The target is a DUF3717 domain-containing protein from Burkholderiales: MDITLSELEEAINYWRSLRPSRGEERALSPEVDALATVYAMMIFKQEKTIPMEQIDHTSQQLLESWRNKGN

The starting binder is an antibody Fv: VH: QVQLVQSGAEVKKPGASVKLSCKASGFTFTDSYMSWVRQAPGQGLEWMGEIDAEDGETNYAQKFQGRVTITADTSTSTAYMELSSLRSEDTAVYYCARIYTIKFERIGIILYLGIDSWGQGTLVTVSS VL: DIQMTQSPSSLSASVGDKVTITCHASQGFKVGLAWYQQKPGKAPKPLIYAVSILESGVPSRFSGGGSGADYTLTISSLQPEDFATYYCQQLLSYISTFGQGTKVEIK

Co-folded model of the target and the binder:
């Protein structure tokens, strides 16, 4: 139910490898941007875990896809 | 404790150039992104460009490409902005600003989060 | 370039009112958006970074958020010191842009 910082780091690196930044140097893919926002908020709030229910729908779907990778 | 102190007001004629300075203190200058933003009288904020103080790389708004040069002197912790071929429409207050960035090494990402410090502004007046 | 369309351009409000200002981005992302407050003759003051995080010393009556390509600044109960012009900024691309500003005036 809870996602850890470590799990979120793994998920971000997974999506970054599948959706590398293209075009503008600063721009992140939509997938990486969504997860990086959750990660940044956890760091700012000094939280080591966050309940999945408190994460936006897009990020929940990305985390579910990461956990089911190999589809 | 973070301070950005800009050079004084300038009066210029059309066709001249102006070079403004922004002295930084209270942070590691080489870790920062510095930006220049102007505001014409009664108008909104207009982003001009930025510089990575670490490697000197710049990005400029298309409107100013070819007329603006942003530089950084790491030995004095000072950012500069030079605007050439001045016109009356360039009359504005020019602000330097520090962009708050966070590097997340574990995920290989840099986030650009907003301006967290503004200089006091420098009025540049372009008149005949 | 990402265009930022800020609305309204101005509004009149009374002390105690709830005020909502929006910025519409031509391309929506979650984290590279900030809000600034500016009073006449002063440099802009940082209010919010990373869409929703308040700058140090900013009162809790200010809040930020976003959904899709629309981002909001809300003042839950307007105070006399909040009459100012507010700007959003996107830092999503290497070419940053500001909204055109929203002037909040006393009714």

The site has a largely hydrophobic helical face (Ala36, Tyr39, Ala40, Met41, Ile43, Phe44) edged by Asp33 and Thr37, a more polar helical stretch from Ser6 to Arg16, and a charged loop from Gly23 to Leu28. Antibody residues carry H: or L: for the heavy or light chain, target residues have no prefix, and numbering is sequential along each chain. All structures and binding effects here, however reasonable they look, are computed rather than measured. Each round modifies the best design so far, the parent sequence.

Round 1 tries H:Ile107→Asp + H:Tyr112→Asn + L:Leu91→Tyr + L:Leu92→Ile. H:Ile107, in CDR-H3, lies against Glu9, Ile12 and Tyr39, H:Tyr112 grazes Arg26, and neither leucine has a steady partner. The set is predicted to weaken binding greatly. No reliable complex emerges, though a carboxylate beside Glu9 is a plausible liability.

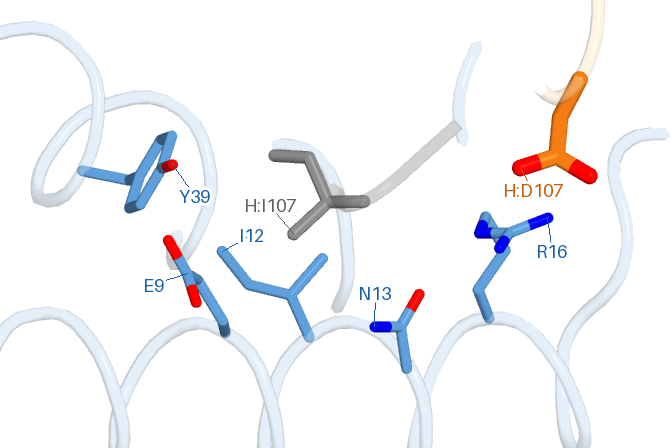
H:Ile107→Asp overlaid on the parent pose near Glu9, Ile12 and Tyr39, with the old side chain gray, the new one orange and target residues blue. Here and below, any dashes link polar atoms that lie close in one sampled model; the text follows the consensus of the predictions, so the two can differ.

Round 2 makes H:Phe104→Met + H:Glu105→Lys + L:Phe29→Ser + L:Leu92→Tyr. H:Phe104 rests on Tyr39, Ala40 and Ile43, L:Phe29 in CDR-L1 brushes Asp33, and the other two make no lasting contact. This is computed to be strongly favorable and becomes the parent sequence. In a shifted pose, H:Met104 meets Glu9, Ile12 and Tyr39, while H:Ile102 moves from Phe44 to Tyr39 and Ala40. L:Ser29 hydrogen-bonds to Asp33, L:Tyr92 reaches Ala27, and H:Lys105 stays free. A small hydroxyl probably suits Asp33 better than a phenyl ring does, but no single swap can take the credit.

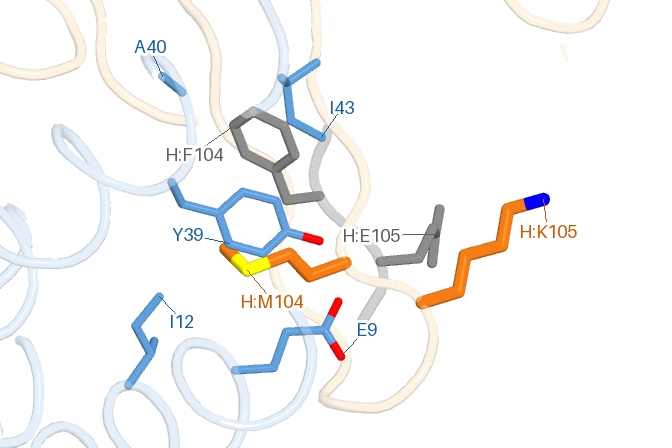
H:Phe104→Met + H:Glu105→Lys, with Glu9, Ile12, Tyr39, Ala40 and Ile43.

Round 3 brings H:Leu111→Trp + L:Gln27→Tyr + L:Ser29→Lys + L:Lys30→Tyr. H:Leu111 covers Ala36, L:Gln27 skims the charged loop, and the other two hydrogen-bond to Asp33, L:Lys30 through its backbone. Binding is predicted to weaken sharply. The tryptophan spreads over Ala36, Thr37 and Ala40, the pose moves, and both Asp33 bonds disappear. The added bulk may push the antibody out of register.

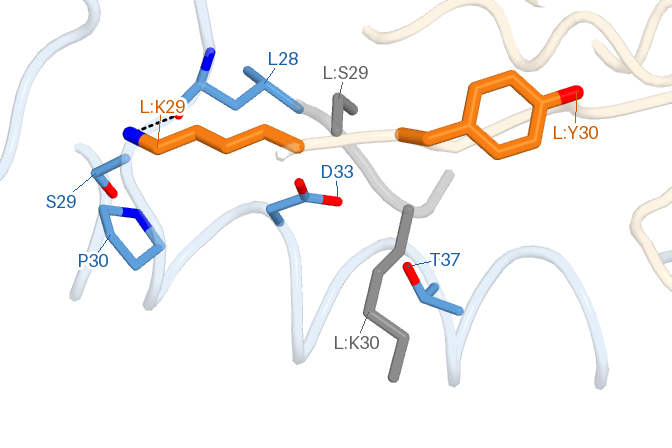
L:Ser29→Lys + L:Lys30→Tyr near target residues Pro30, Asp33 and Thr37.

Round 4 tests H:Tyr112→Phe + L:Ser29→Leu + L:Ile53→Leu + L:Tyr94→Asp. H:Tyr112 is unengaged, L:Ser29 bonds to Asp33, and L:Ile53 in CDR-L2 covers Ala40, Met41 and Phe44. L:Tyr94 in CDR-L3 lies along Glu24 to Arg26, hydrogen-bonding to their backbone. The combination is computed to be very unfavorable. Without a dependable pose, I can only suspect the lost serine hydroxyl and the acid placed near two glutamates.

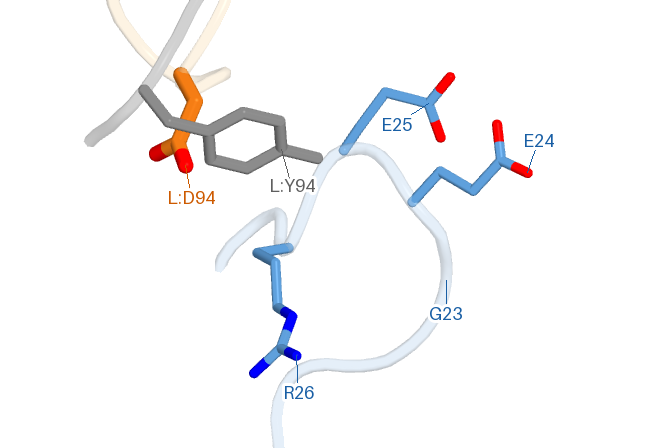
L:Tyr94→Asp overlaid on the parent pose beside Gly23 to Arg26.

In round 5 the swaps are H:Ile109→Val + L:Ser29→Asn + L:Lys30→Arg + L:Val31→Ile. H:Ile109 leans on Arg16, and all three light-chain residues bond to Asp33, with L:Val31 also touching Ala36 and bonding to Thr37. Together they are predicted to weaken binding. H:Val109 keeps Arg16, but L:Asn29 and L:Arg30 scarcely reach Asp33 and L:Ile31 loses the Thr37 bond, suggesting a looser CDR-L1 fit.

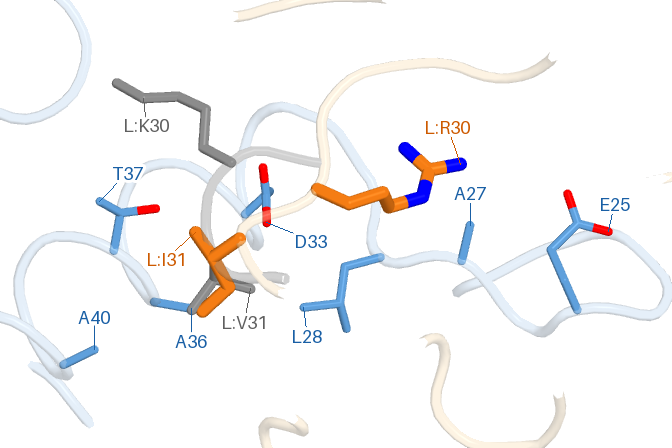
L:Lys30→Arg + L:Val31→Ile around Asp33, Ala36 and Thr37.

Round 6 combines H:Ile102→Val + H:Met104→Phe + L:Ile53→Leu + L:Tyr94→Asp. The isoleucines share the hydrophobic face, H:Met104 spans Ile12 and Tyr39, and L:Tyr94 holds the charged loop. The result is computed to be highly unfavorable. H:Val102 lands on Phe44 and H:Phe104 on Tyr39, Ala40 and Ile43, much as at the start, while L:Asp94 sits close to Glu24. Both the pose change and charge repulsion could contribute.

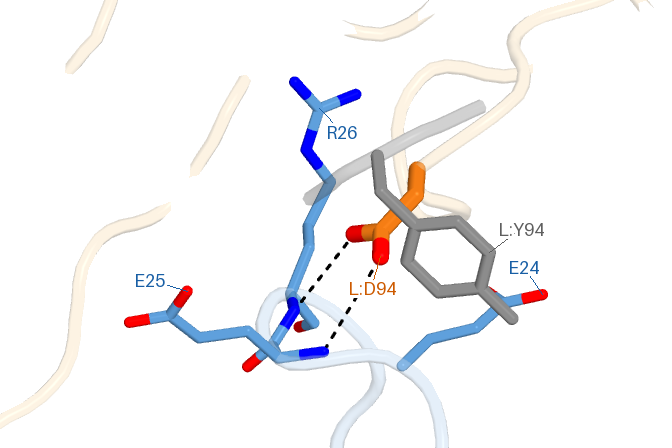
L:Tyr94→Asp by Glu24, Glu25 and Arg26, with the parent superposed on the new pose.

Round 7 introduces H:Met104→Phe + H:Lys105→Glu + L:Tyr92→Leu + L:Ile95→Thr. Of these, only H:Met104 (on Glu9, Ile12 and Tyr39) and L:Tyr92 (on Ala27) have steady partners. The change is computed to be unfavorable. H:Phe104 keeps the methionine's contacts, while L:Leu92 and L:Thr95 touch Glu25. However, L:Tyr94 loses its bonds to Glu24 and Glu25, and L:Asp1 nears Glu25, so the cost may lie at the charged loop.

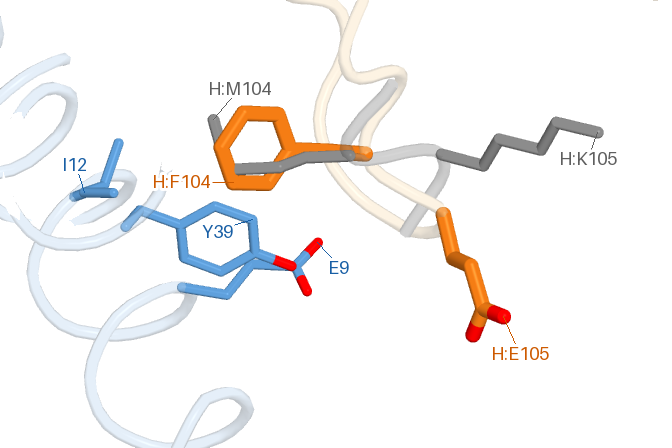
H:Met104→Phe + H:Lys105→Glu, with Glu9, Ile12 and Tyr39.

Round 8 applies H:Leu111→Gly + L:Ser29→Gly + L:Val31→Thr + L:Tyr92→Pro to residues that together contact Ala27, Asp33, Ala36 and Thr37. This is predicted to weaken binding severely, and the antibody cannot be placed with confidence. The glycines remove contacting side chains and may leave both CDR loops floppier.

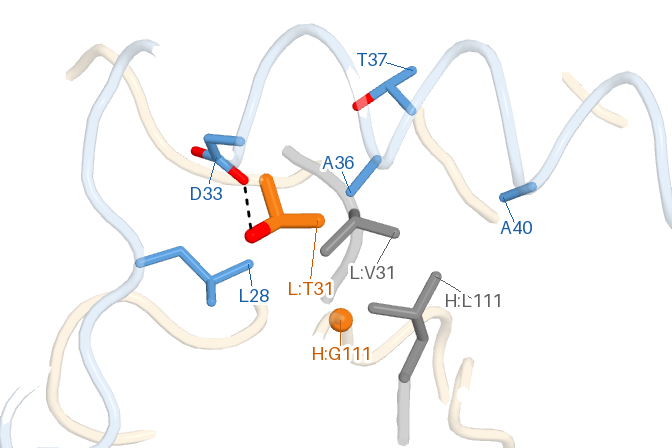
H:Leu111→Gly + L:Val31→Thr near Asp33, Ala36 and Thr37.

Round 9 is H:Ile102→Tyr + L:Lys30→Leu + L:Ile53→Val + L:Tyr92→Phe. H:Ile102 sits on Tyr39, Ala40 and Ile43, L:Lys30 on Asp33, L:Ile53 on the hydrophobic face and L:Tyr92 on Ala27. These swaps are computed to be strongly unfavorable. Tyrosine might crowd the helix, but there is no trustworthy pose to confirm it.

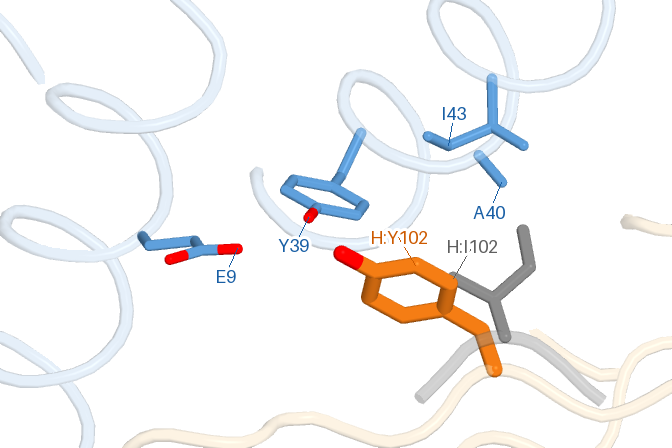
H:Ile102→Tyr overlaid on the parent pose, with Tyr39, Ala40 and Ile43.

Round 10 tries H:Ile107→Leu + L:Ser29→Phe + L:Val31→Phe + L:Tyr94→Pro. H:Ile107 contacts Glu9, Ile12, Asn13 and Arg16, while the others hold Asp33 and the charged loop. Binding is predicted to weaken greatly. No settled arrangement appears; plausibly the rings overfill the space by Asp33, and proline cannot replace the tyrosine's hydrogen bonds.

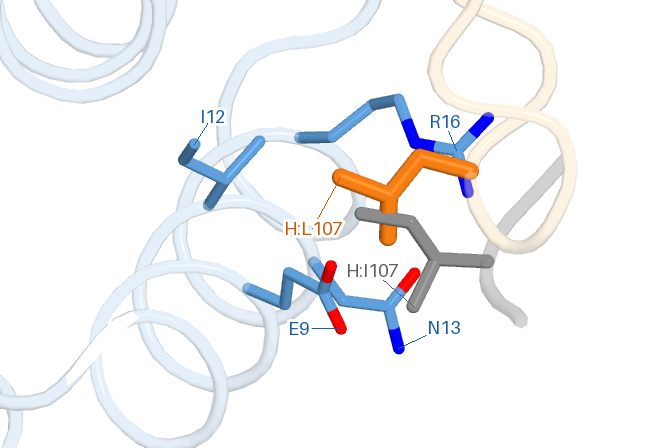
H:Ile107→Leu among Glu9, Ile12, Asn13 and Arg16.

Round 11 makes H:Ile107→Leu + L:Val31→Ile + L:Tyr49→Phe + L:Ile53→Ser. H:Ile107 lies on the polar helix, L:Val31 bonds to Asp33 and Thr37, and both L:Ile53 and the framework residue L:Tyr49 touch Phe44. The set is computed to be very unfavorable. H:Leu107 and L:Phe49 preserve their contacts, but L:Ile31 loses its backbone bonds and L:Ser53 merely grazes Met41, making those two the likelier causes.

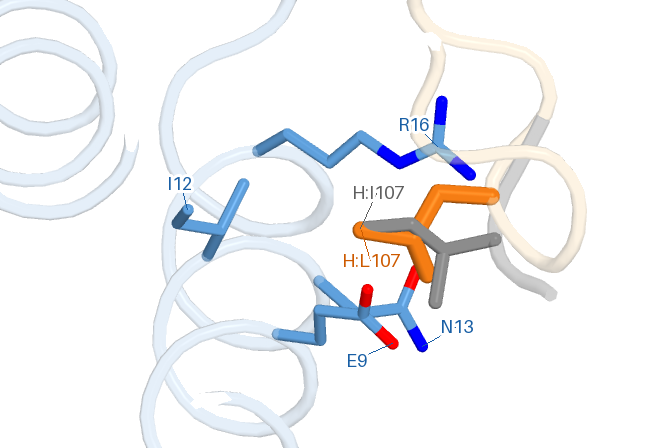
H:Ile107→Leu against Glu9, Ile12, Asn13 and Arg16.

Round 12 tests L:Val31→Arg + L:Ser52→Ile + L:Ile53→Leu + L:Tyr94→Asp. L:Ser52 is free, while the others engage the Asp33 edge, hydrophobic face and charged loop, respectively. They are predicted to weaken binding. L:Leu53 keeps its partners, and salt bridges form from L:Arg31 to Asp33 and L:Asp94 to Arg26. These apparently fail to offset losing L:Val31's backbone bonds and placing an acid beside Glu24 and Glu25.

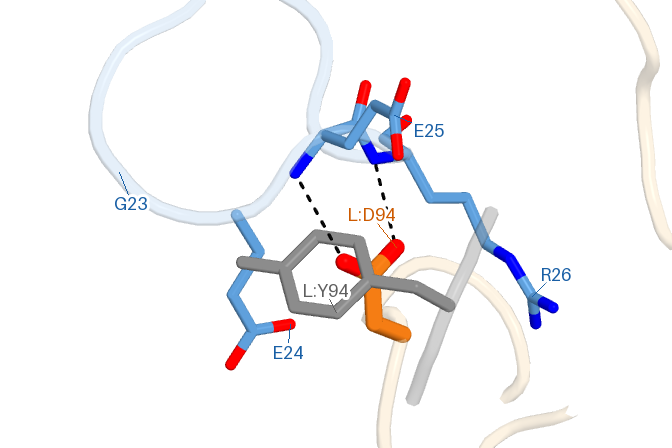
L:Tyr94→Asp with Gly23, Glu24, Glu25 and Arg26.

Round 13 brings H:Leu111→Gly + L:Lys30→Arg + L:Ser52→Arg + L:Tyr92→Asn. L:Ser52 has no partner, and the others touch Ala36, Asp33 and Ala27, respectively. The variant is computed to be highly unfavorable. L:Arg30 pairs with Glu25, but H:Gly111 leaves Ala36 and H:Ile107 loses Glu9, Ile12 and Arg16. The leucine may help brace CDR-H3.

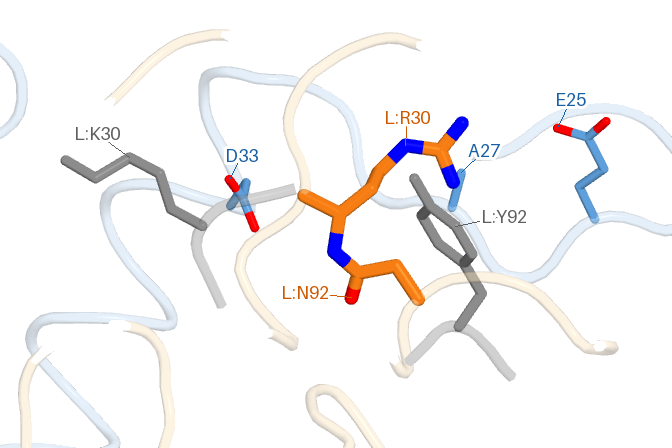
L:Lys30→Arg + L:Tyr92→Asn near Glu25, Ala27 and Asp33, with the parent superposed on the new pose.

Round 14 combines L:Tyr49→Phe + L:Ser52→Pro + L:Tyr94→Arg + L:Ile95→Thr. L:Tyr49 touches Phe44, L:Tyr94 holds the charged loop, and the other two are unengaged. This is predicted to strengthen binding and becomes the parent sequence. L:Pro52 reaches Met41, L:Arg94 lies along Glu25 and Arg26, and H:Glu50 forms a salt bridge with Arg26. L:Phe49 and L:Thr95 have no steady contact, and L:Ser29 loses its Asp33 bond. Arginine may suit the loop's net negative charge despite nearby Arg26, though its effect is not isolated.

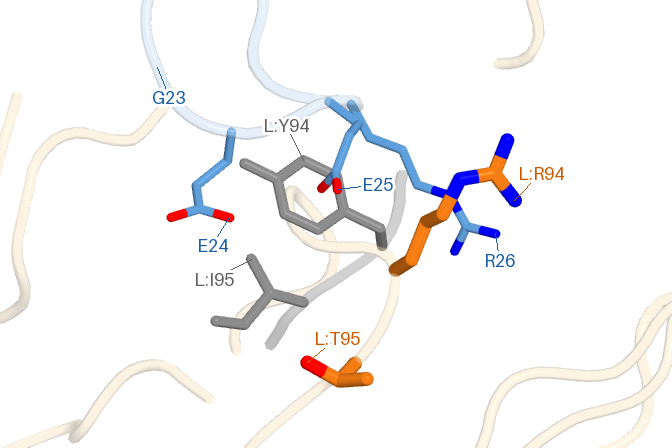
L:Tyr94→Arg + L:Ile95→Thr beside Gly23 to Arg26.

Round 15 makes the single swap H:Tyr100→Trp, at a CDR-H3 residue that only brushes Ile43. It is computed to be favorable and is carried forward. The indole settles on Ala40 and Phe44, probably covering hydrophobic surface that tyrosine leaves open. Elsewhere, L:Ser26 gains a hydrogen bond to Glu24.

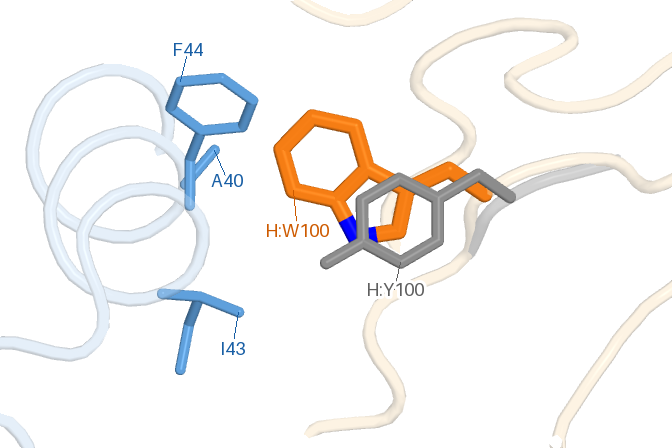
H:Tyr100→Trp with Ala40, Ile43 and Phe44.

Round 16 makes the single swap L:Tyr92→Trp, where tyrosine touches Glu24 and Ala27 and pairs backbone to backbone with Arg26 and Ala27. Predicted binding is essentially unchanged, so the parent sequence stays. Tryptophan loses Glu24 but retains Ala27 and the backbone bonds, which may matter more than ring size.

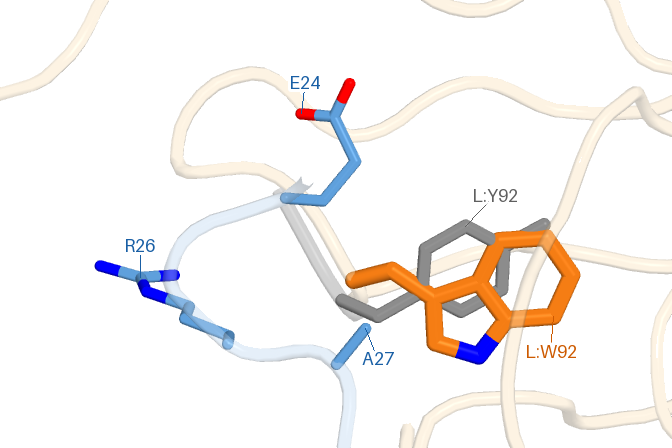
L:Tyr92→Trp with Glu24, Arg26 and Ala27.

The best design carries the swaps of rounds 2, 14 and 15, which together are predicted to strengthen binding greatly over the start, with a confidently modelled interface: VH: QVQLVQSGAEVKKPGASVKLSCKASGFTFTDSYMSWVRQAPGQGLEWMGEIDAEDGETNYAQKFQGRVTITADTSTSTAYMELSSLRSEDTAVYYCARIWTIKMKRIGIILYLGIDSWGQGTLVTVSS VL: DIQMTQSPSSLSASVGDKVTITCHASQGSKVGLAWYQQKPGKAPKPLIFAVPILESGVPSRFSGGGSGADYTLTISSLQPEDFATYYCQQLYSRTSTFGQGTKVEIK

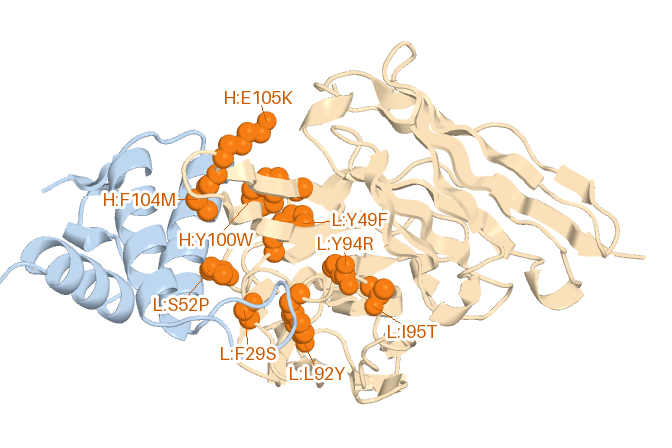
The final complex, with the target pale blue, the binder pale orange and side chains that differ from the start as orange spheres.

The predictions favor a binder that covers the hydrophobic face with nonpolar side chains: a large aromatic at H:100, the only individually isolated gain, alongside H:Ile102, H:Leu111, L:Pro52 and L:Ile53. H:Met104 and H:Ile107 extend that cover to Ile12. Near Asp33 they favor compact residues, L:Ser29 and L:Val31, which seem to let the CDR-L1 backbone approach. At the charged loop they favor an aromatic at L:92, arginine or tyrosine at L:94, and H:Glu50 opposite Arg26; in the final model L:Arg94 also forms a salt bridge with Glu25. On the evidence of grouped swaps, they disfavor aspartate at H:107 or L:94, extra bulk at L:29 or L:31, shrinking H:111 or L:53, and trading backbone hydrogen bonds at Asp33 for new salt bridges.